User: The target is the transcriptional regulator MraZ from Opitutaceae: MTPQGTAVYSGEYRHALDDKNRLTIPSPWRTPAAIGVSFLAVPQHDDEGNRFIAVLTPAKVASIHAKSDQIPISNVKGRQALARFFSKSKDFSYDKQGRAAISPDHCEHAGITRDAVLVGSMDNFFIYSPETWARISKPEADDNSVLAQLGI

The starting design is a 90-residue minibinder: SAAPSLAERLRRVLSDEQWAYIRREGGDAGDMSQAAFRVLAQGDDEDDAEVLQELLRFDVQSDPRSPRAQLRLARRIRRVVQRRIRRARQ

The two are predicted to dock like this:
């Protein structure tokens, strides 16, 4: 039996931003019940410094919140790390036409000027500039060989 | 193709003693990455906080095409756990 009707974010979609810095959320990722629902857009970078926006579902936000409750108030460094992680996060939602605005700060962070690439990651999706995604999406020539050398 | 989870990476790098420590201190139910988060959350220094932030970033970014990043995180978790075990025995 398929679990609940939780959205699954897969695939790769490219869209130009309109005059109001909005992009179109792919129709497979939309449901009528999620129109206007608050997702959380979080500026991120990977280990190689590539910059992007992670768009977190309400379920993922709730999961992270539950984890943060386990950081004791006496762990000042841990609570500060959590605060820094979310300090530049912004509300993100799409309208009936499936359009969602990206803040100017997030566009600057991710290097998004006219076009954006939306990439599904099953639980969430990411927003990249086309240049960044082109750099990341190229398969490494020896992925299987590298994994074998690492003992994986 | 499915990529290994962080829990699977941890199984490959942790000794039985280190694994048992995380299960004991971080909880014996649920996913191993959740238990690791709880162990890291109990920390009291900057290194623990940096690994905690990296674990949060991994939780958000779960990219199967970055096996080096997953392995690096698993090894950092191992170092924290080994340090905790060592302190507990002094």
């Amino acid at each position: 039996m398929t679990p609940q009707g939780t959205a699954v974010y897969s695939g790769e979609y490219r869209h130009a931003l309109d005059d109001k810095n909005r992009l179109t959320i792919p129709s497979p990722w939309r449901t009528p019940a999620a129109i206007g629902v608050s997702f959380l857009a979080v500026p991120q970078h990977d280990d190689e410094g590539n910059r992007f926006i992670a768009v977190l579902t309400p379920a993922k936000v709730a999961s992270i919140h539950a984890k943060s409750d386990q950081i004791p108030i006496s762990n000042v460094k841990g609570r500060q790390a959590l605060a820094r992680f979310f300090s530049k996060s912004k509300d993100f939602s799409y309208d009936k036409q499936g359009r969602a605005a990206i803040s100017p700060d997030h566009c600057e962070h991710a290097g998004i000027t006219r076009d954006a690439v939306l990439v599904g990651s099953m639980d969430n999706f990411f927003i990249y500039s086309p240049e960044t995604w082109a750099r990341i999406s190229k398969p490494e020539a020896d992925d299987n060989s590298v994994l074998a050398q690492l003992g994986i | 193709s499915a990529a290994p989870s962080l829990a699977e990476r941890l199984r490959r790098v942790l000794s039985d003693e280190q694994w048992a420590y995380i299960r004991r201190e971080g909880g014996d139910a649920g996913d191993m990455s959740q238990a690791a988060f709880r162990v890291l959350a109990q920390g009291d220094d900057e290194d623990d906080a940096e690994v905690l932030q990296e674990l949060l970033r991994f939780d958000v970014q779960s990219d199967p095409r970055s096996p080096r990043a997953q392995l690096r995180l698993a090894r950092r978790i191992r170092r924290v756990v080994q340090r905790r075990i060592r302190r507990a025995r002094q």

Where does it sit?

Expert: Every structure and binding effect here is computed, and none is measured in a laboratory. The binder's helices 3, 4 and 5 cover a largely helical site on the target. It includes the nonpolar L56, I71, L82 and F85, the basic K60, K67 and K77, and a polar stretch from Q44 to D47. Each mutant is compared with the parent sequence, meaning the best design so far.

User: What does E46D do in the binder's helix 4?

Expert: It is predicted to be tolerated, with little difference in binding, and the parent sequence stays. E46 forms a salt bridge with target K77. The shorter aspartate keeps that bridge and also rests against the lysine, so either acid seems to serve.

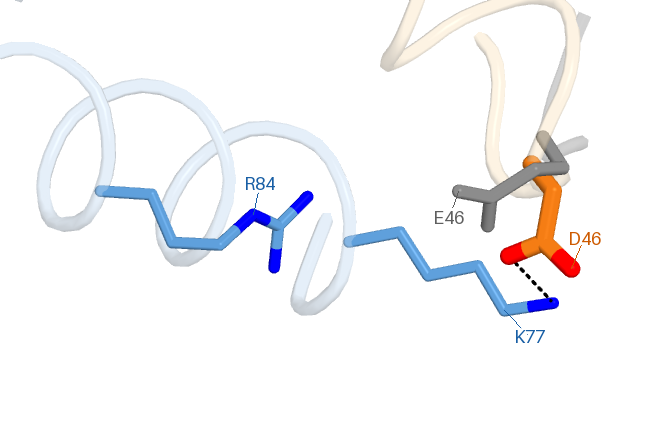
E46D beside target K77 and R84, with the old side chain in gray, the new one in orange and target residues in blue. Here and below, any dashes link polar atoms that lie close in one sampled model; only those that persist from model to model count as bonds in the text.

User: What about V60T with L71V?

Expert: The pair is predicted to weaken binding. In the parent sequence, binder V60 nestles against target Q44, L56 and F85, while binder L71 meets target L150. The mutant cannot be placed reliably. A hydroxyl in a mostly nonpolar spot or a shorter reach toward L150 could each be costly.

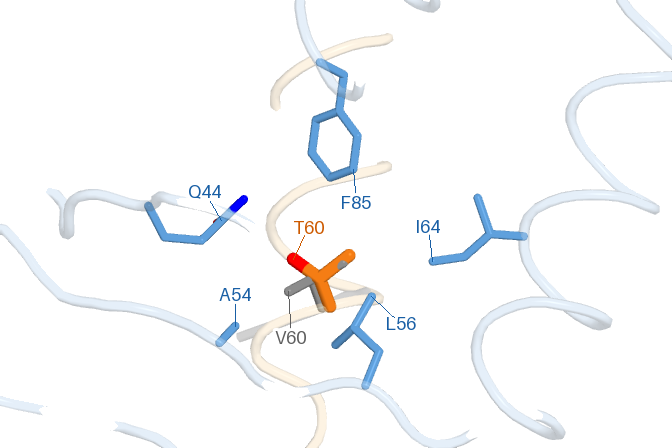
V60T among target Q44, A54, L56, I64 and F85.

User: And L40Q together with R72F?

Expert: This mutant is expected to be a much weaker binder. L40, in helix 3, only grazes target N75, but R72, in helix 5, forms a salt bridge with target D47 that phenylalanine cannot make. With the mutant's position uncertain, that loss is only a possible cause; L40Q might also disturb the binder's own fold.

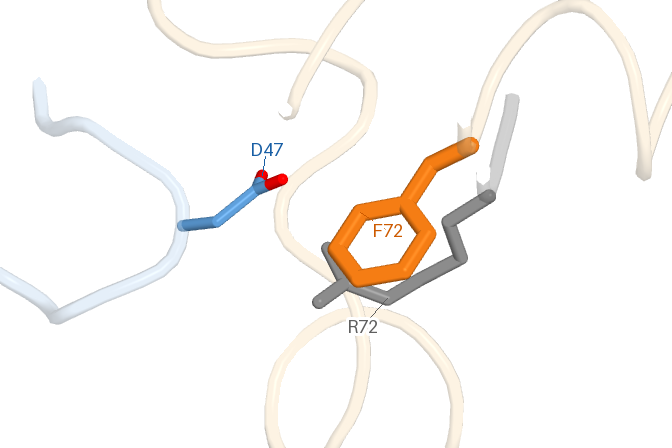
R72F near target D47, with the mutant laid onto the parent sequence's pose.

User: How does L56T with R68V fare?

Expert: Predicted binding is about the same, so neither change is kept. Binder L56, in helix 4, lies against target L82 and F85; threonine holds both contacts and adds F86, perhaps through its methyl group. In helix 5, V68 meets target L150, whereas the arginine only skims the surface.

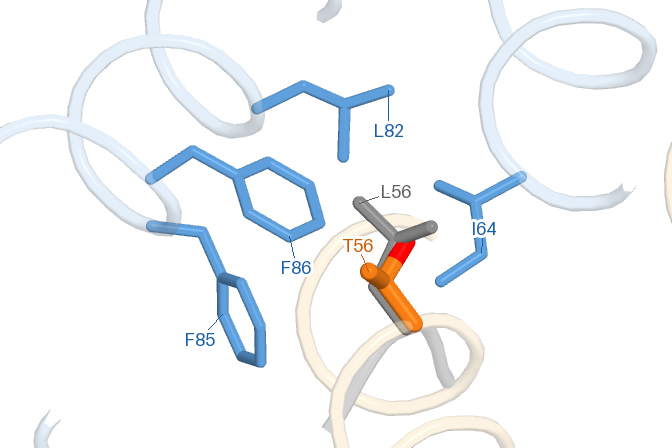
L56T with target I64, L82, F85 and F86.

User: What if the change is L56D alone?

Expert: That is predicted to be severely damaging. No dependable arrangement of the complex emerges. The likely reason is that aspartate brings a charge against target L82 and F85, which cannot replace the water it must shed.

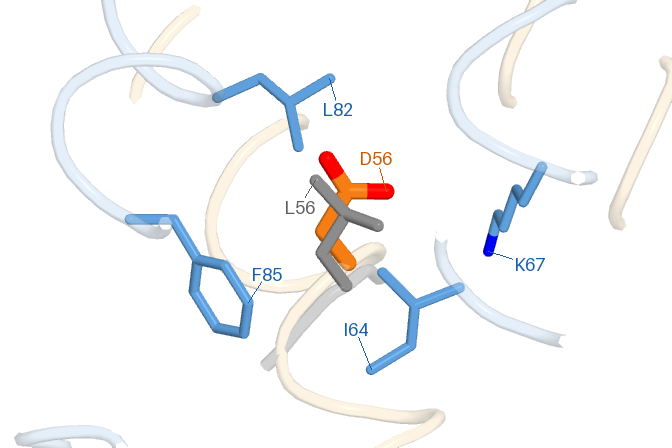
L56D near target I64, K67, L82 and F85.

User: What happens with A49D and Q53F, both in helix 4?

Expert: They are predicted to weaken binding. Binder A49 ordinarily touches target K77, and Q53 hydrogen-bonds to the backbone of target A81. Phenylalanine cannot make that bond, and any attraction between D49 and K77 seems insufficient. The mutant's placement is unclear, and the two effects cannot be separated.

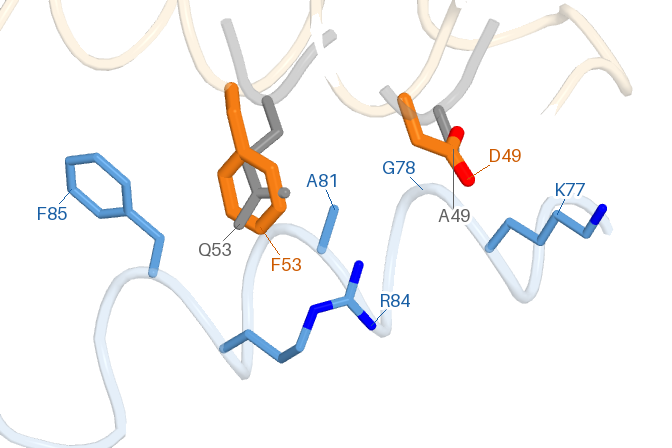
Q53F and A49D beside target K77, G78, A81, R84 and F85.

User: How about R9S with L56K?

Expert: A far weaker binder is expected, and its position on the target is unresolved. R9, in helix 1, has only a glancing contact with target I152. Suspicion falls more on K56, which, like aspartate, would bring a charge to target L82 and F85.

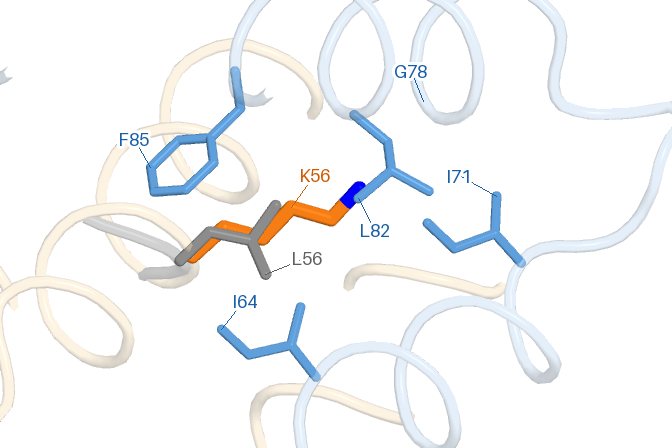
L56K among target I64, I71, G78, L82 and F85, with the mutant laid onto the parent sequence's pose.

User: What is the effect of F37L with A49I?

Expert: The combination is predicted to be damaging. The ring of F37, in helix 3, lies against target K67 and I71, and leucine may cover them less well. Isoleucine could also crowd target K77. Both ideas are tentative, since the mutant has no trustworthy modelled position.

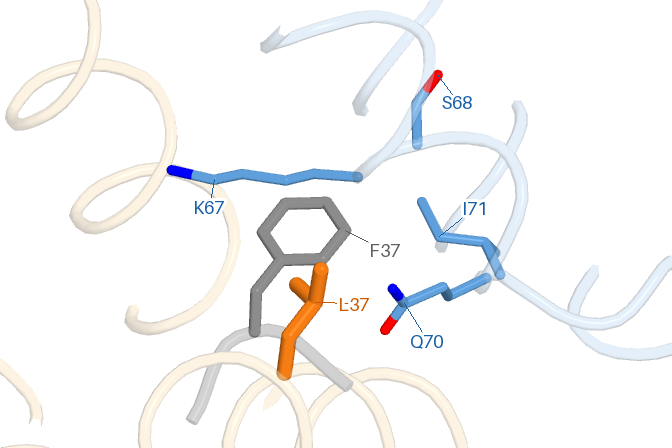
F37L next to target K67, S68, Q70 and I71.

User: And A49V with R57A?

Expert: These are predicted to be tolerated without a clear gain, so the parent sequence stands. V49 keeps the contact with target K77, suggesting room for a little more than alanine. Binder R57 only brushes target Q44, H45 and F85, and its replacement settles against F85.

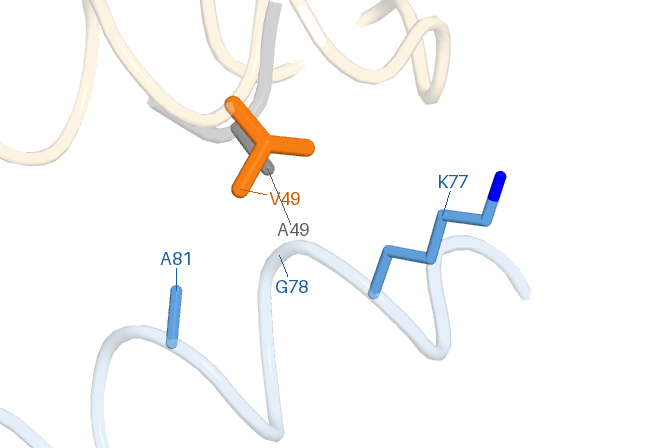
A49V beside target K77, G78 and A81.

User: What about R9L paired with F37L?

Expert: This mutant is expected to be a weaker binder, with no reliable placement. Binder R9 is peripheral, and both mutants carrying F37L lose ground, which points toward the loss of the ring beside target K67 and I71. Neither tests F37L alone, though.

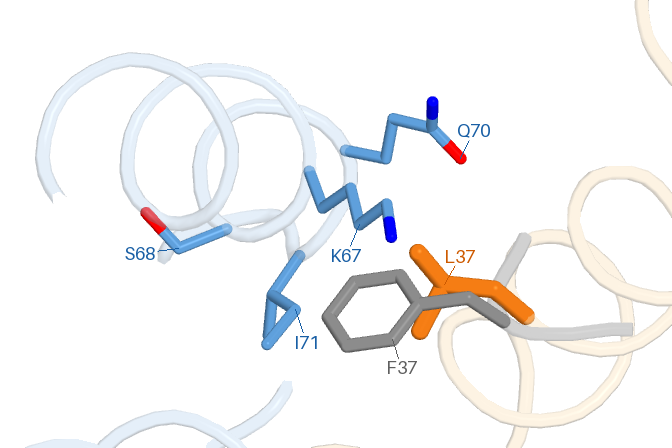
F37L with target K67, S68, Q70 and I71.

User: What do F37Y and Q61K do?

Expert: Together they are predicted to weaken binding. Q61, in helix 4, hydrogen-bonds to target Q44 and the backbone of H45 while leaning on F52. Lysine cannot reproduce an amide's pairing of donor and acceptor. Tyrosine keeps the ring at binder position 37 but adds a hydroxyl. The complex is too uncertain to show which matters.

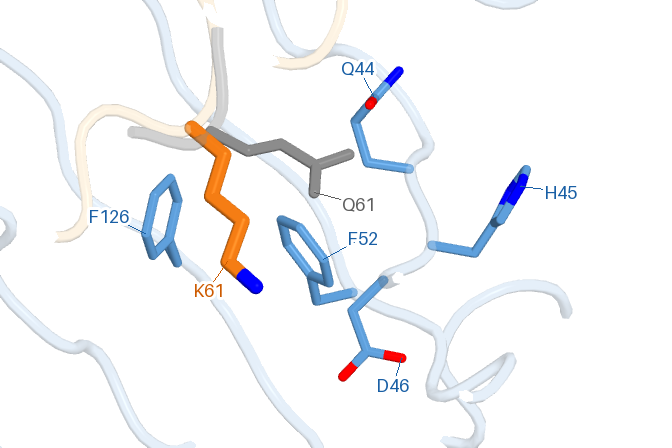
Q61K among target Q44, H45, D46, F52 and F126.

User: How does D59E with P64F turn out?

Expert: It is predicted to strengthen binding, and this mutant becomes the parent sequence. E59, in helix 4, gives up the aspartate's salt bridge with target K60 but keeps the backbone hydrogen bond to it and the bridge with K67. It also lies along target I64 and K67.

In the loop that follows, binder P64 makes no lasting contact, whereas F64 reaches target S121, F126 and W133. Binder R65 also gains a salt bridge with target D47. Covering an unused aromatic patch is a plausible benefit, though neither change can take sole credit.

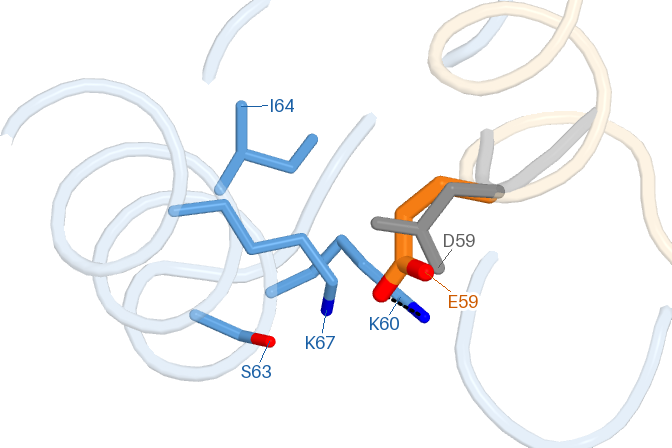
D59E beside target K60, S63, I64 and K67.

User: What about Q34T with L56A?

Expert: The pair is predicted to be damaging. Binder position 34, in helix 3, stays at the fringe near target K67. A56 still meets target F85 but loses L82, suggesting that alanine is too small for a space that leucine or threonine can occupy.

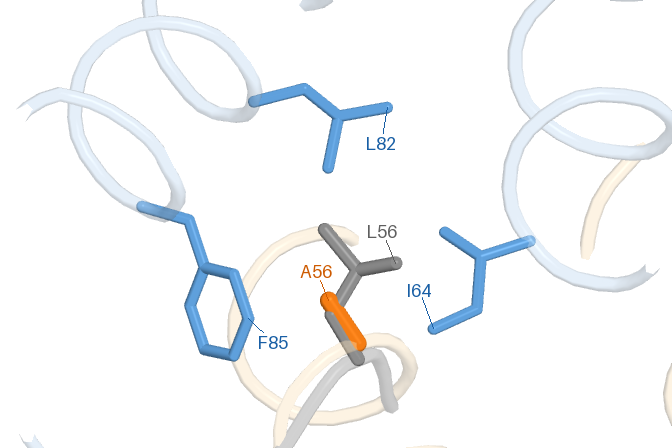
L56A with target I64, L82 and F85.

User: And A41Y on its own?

Expert: This mutant is expected to be a stronger binder, and A41Y is carried forward. A41, in helix 3, touches target I71 and makes a backbone hydrogen bond to N75. Tyrosine keeps both, spreads across target K67, S68, Q70 and P72, and hydrogen-bonds to the backbone of K67. Binder F37 loses I71 and R38 loses Q70, but the broad ring and its polar tip appear to more than compensate.

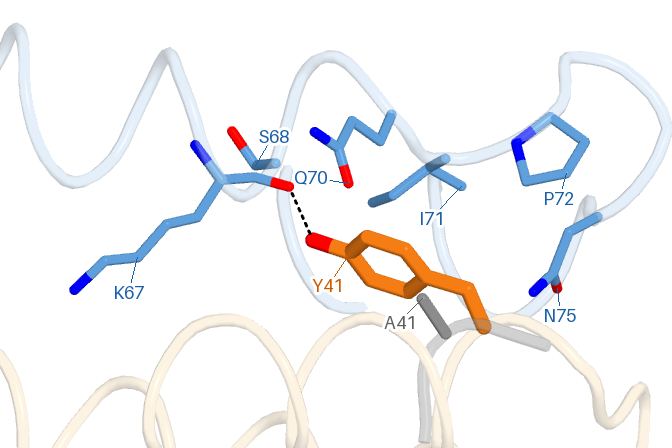
A41Y among target K67, S68, Q70, I71, P72 and N75.

User: What comes of Q53E with R57K?

Expert: They are predicted to be tolerated, leaving binding much as it is, and are not kept. E53 loses the hydrogen bond to target A81's backbone and a contact with F85, but gains a salt bridge with R84. K57 stays against target F85 without the bridge that R57 now makes to D47. The gains and losses may cancel.

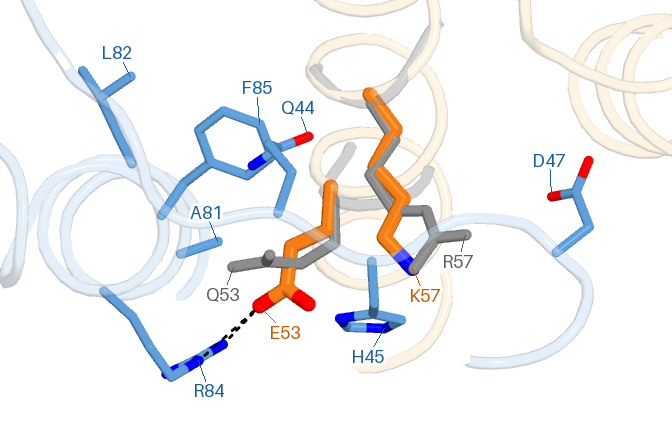
R57K and Q53E near target Q44, H45, D47, A81, R84 and F85.

User: How about F37I with V60I?

Expert: These are predicted to weaken binding greatly. I37 all but loses target K67, and hydrogen bonds from binder S33 and Y41 to that lysine disappear. I60 keeps the valine's contacts with target Q44, L56 and F85. The visible losses thus cluster around helix 3, although strain from the larger I60 remains possible.

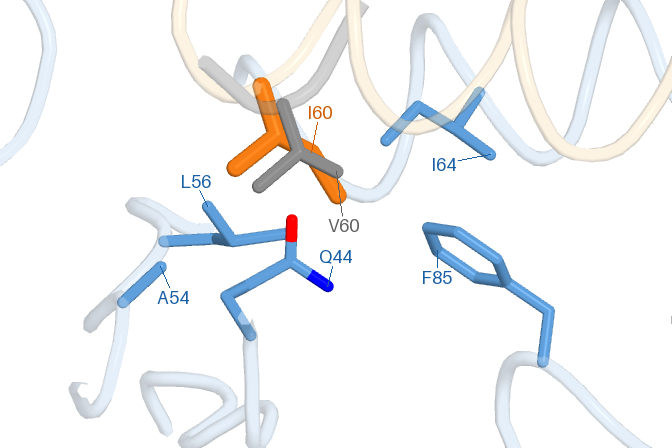
V60I among target Q44, A54, L56, I64 and F85.

User: What do G43Y and R57L do?

Expert: The mutant is expected to be a much weaker binder. Y43, in the loop after helix 3, keeps the backbone hydrogen bond to target N75. L57 meets target Q44 and F85 but loses the bridge to D47, as the tolerated K57 does. Binder Y41 and Q53 lose their hydrogen bonds to the target backbone, while V60 and Q61 gain contacts. This hardly explains so large a drop; perhaps the loop needs glycine's flexibility.

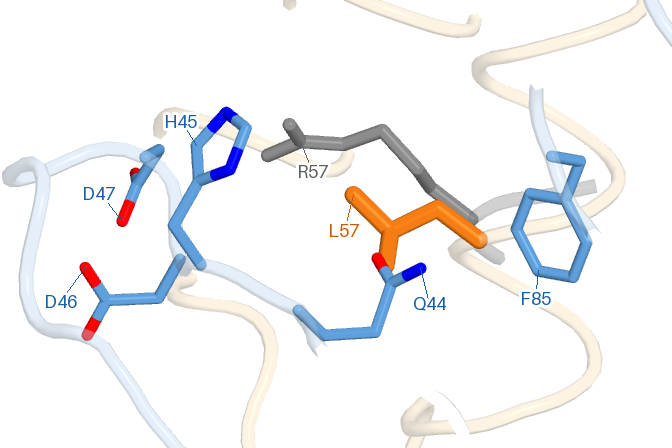
R57L near target Q44, H45, D46, D47 and F85.

User: And the loop changes D45R and R65Q?

Expert: They are predicted to be advantageous, and both enter the parent sequence. The contacts offer no clear reason. Binder position 45 only skims target K77 before and after, and Q65 has no lasting partner. Binder R65 and R57 both lose their bridges to target D47, and Y41 loses its hydrogen bond to the backbone of K67. The gains are in helix 3, where Q34 meets target K67 and F37 meets S68.

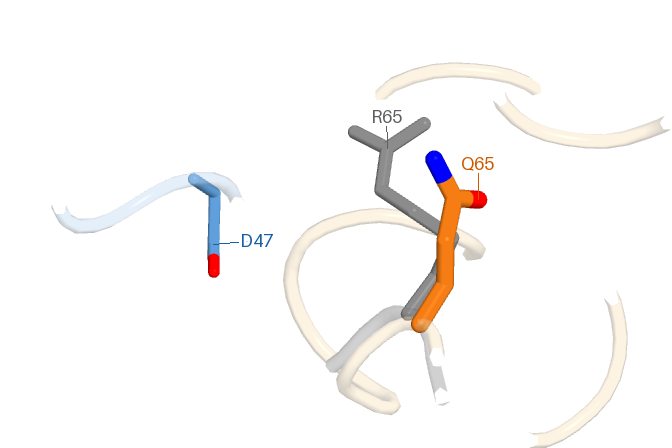
R65Q near target D47.

User: Which design is best overall?

Expert: The one carrying A41Y, D45R, D59E, P64F and R65Q. It has a confidently modelled interface and is expected to be a far stronger binder than the starting design.

Its sequence is: SAAPSLAERLRRVLSDEQWAYIRREGGDAGDMSQAAFRVLYQGDREDDAEVLQELLRFEVQSDFQSPRAQLRLARRIRRVVQRRIRRARQ

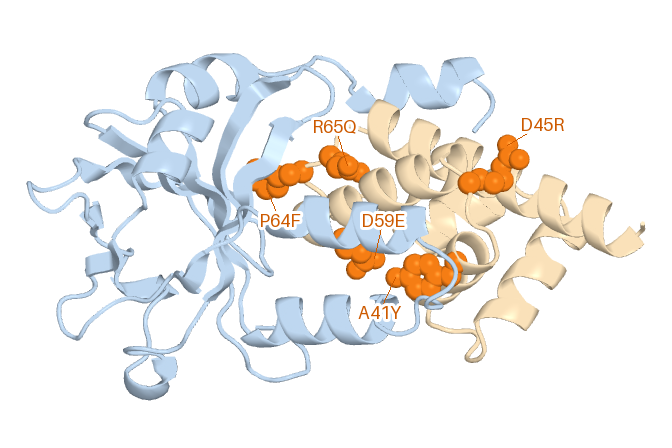
The whole final complex, with the target in pale blue, the binder in pale orange and side chains that differ from the start as orange spheres.

User: What does this target want from a binder?

Expert: The predictions favor a nonpolar center, with binder L56 against target L82, F85 and F86, and binder V60 against target L56 and F85. They also favor aromatic side chains on either side. Binder Y41, the only improvement traced to a single change, covers target S68, Q70, I71 and P72. Binder F37 lies beside target K67, and F64, which arrives together with E59, meets target F126 and W133.

Around these, the favored design has an acid at binder position 59 for target K67, glutamine at 61 for target Q44 and H45, and glycine at 43 beside target N75. Binder positions 46, 49, 53 and 57 accept some substitutions, and the bridges from R57 and R65 to target D47 appear dispensable.

The clearest thing to avoid is a charge at binder position 56, where alanine also looks too small. Replacing binder F37, G43, V60, Q61 or R72 is predicted to be unfavorable in every mutant that does so, although each of those carries a second change.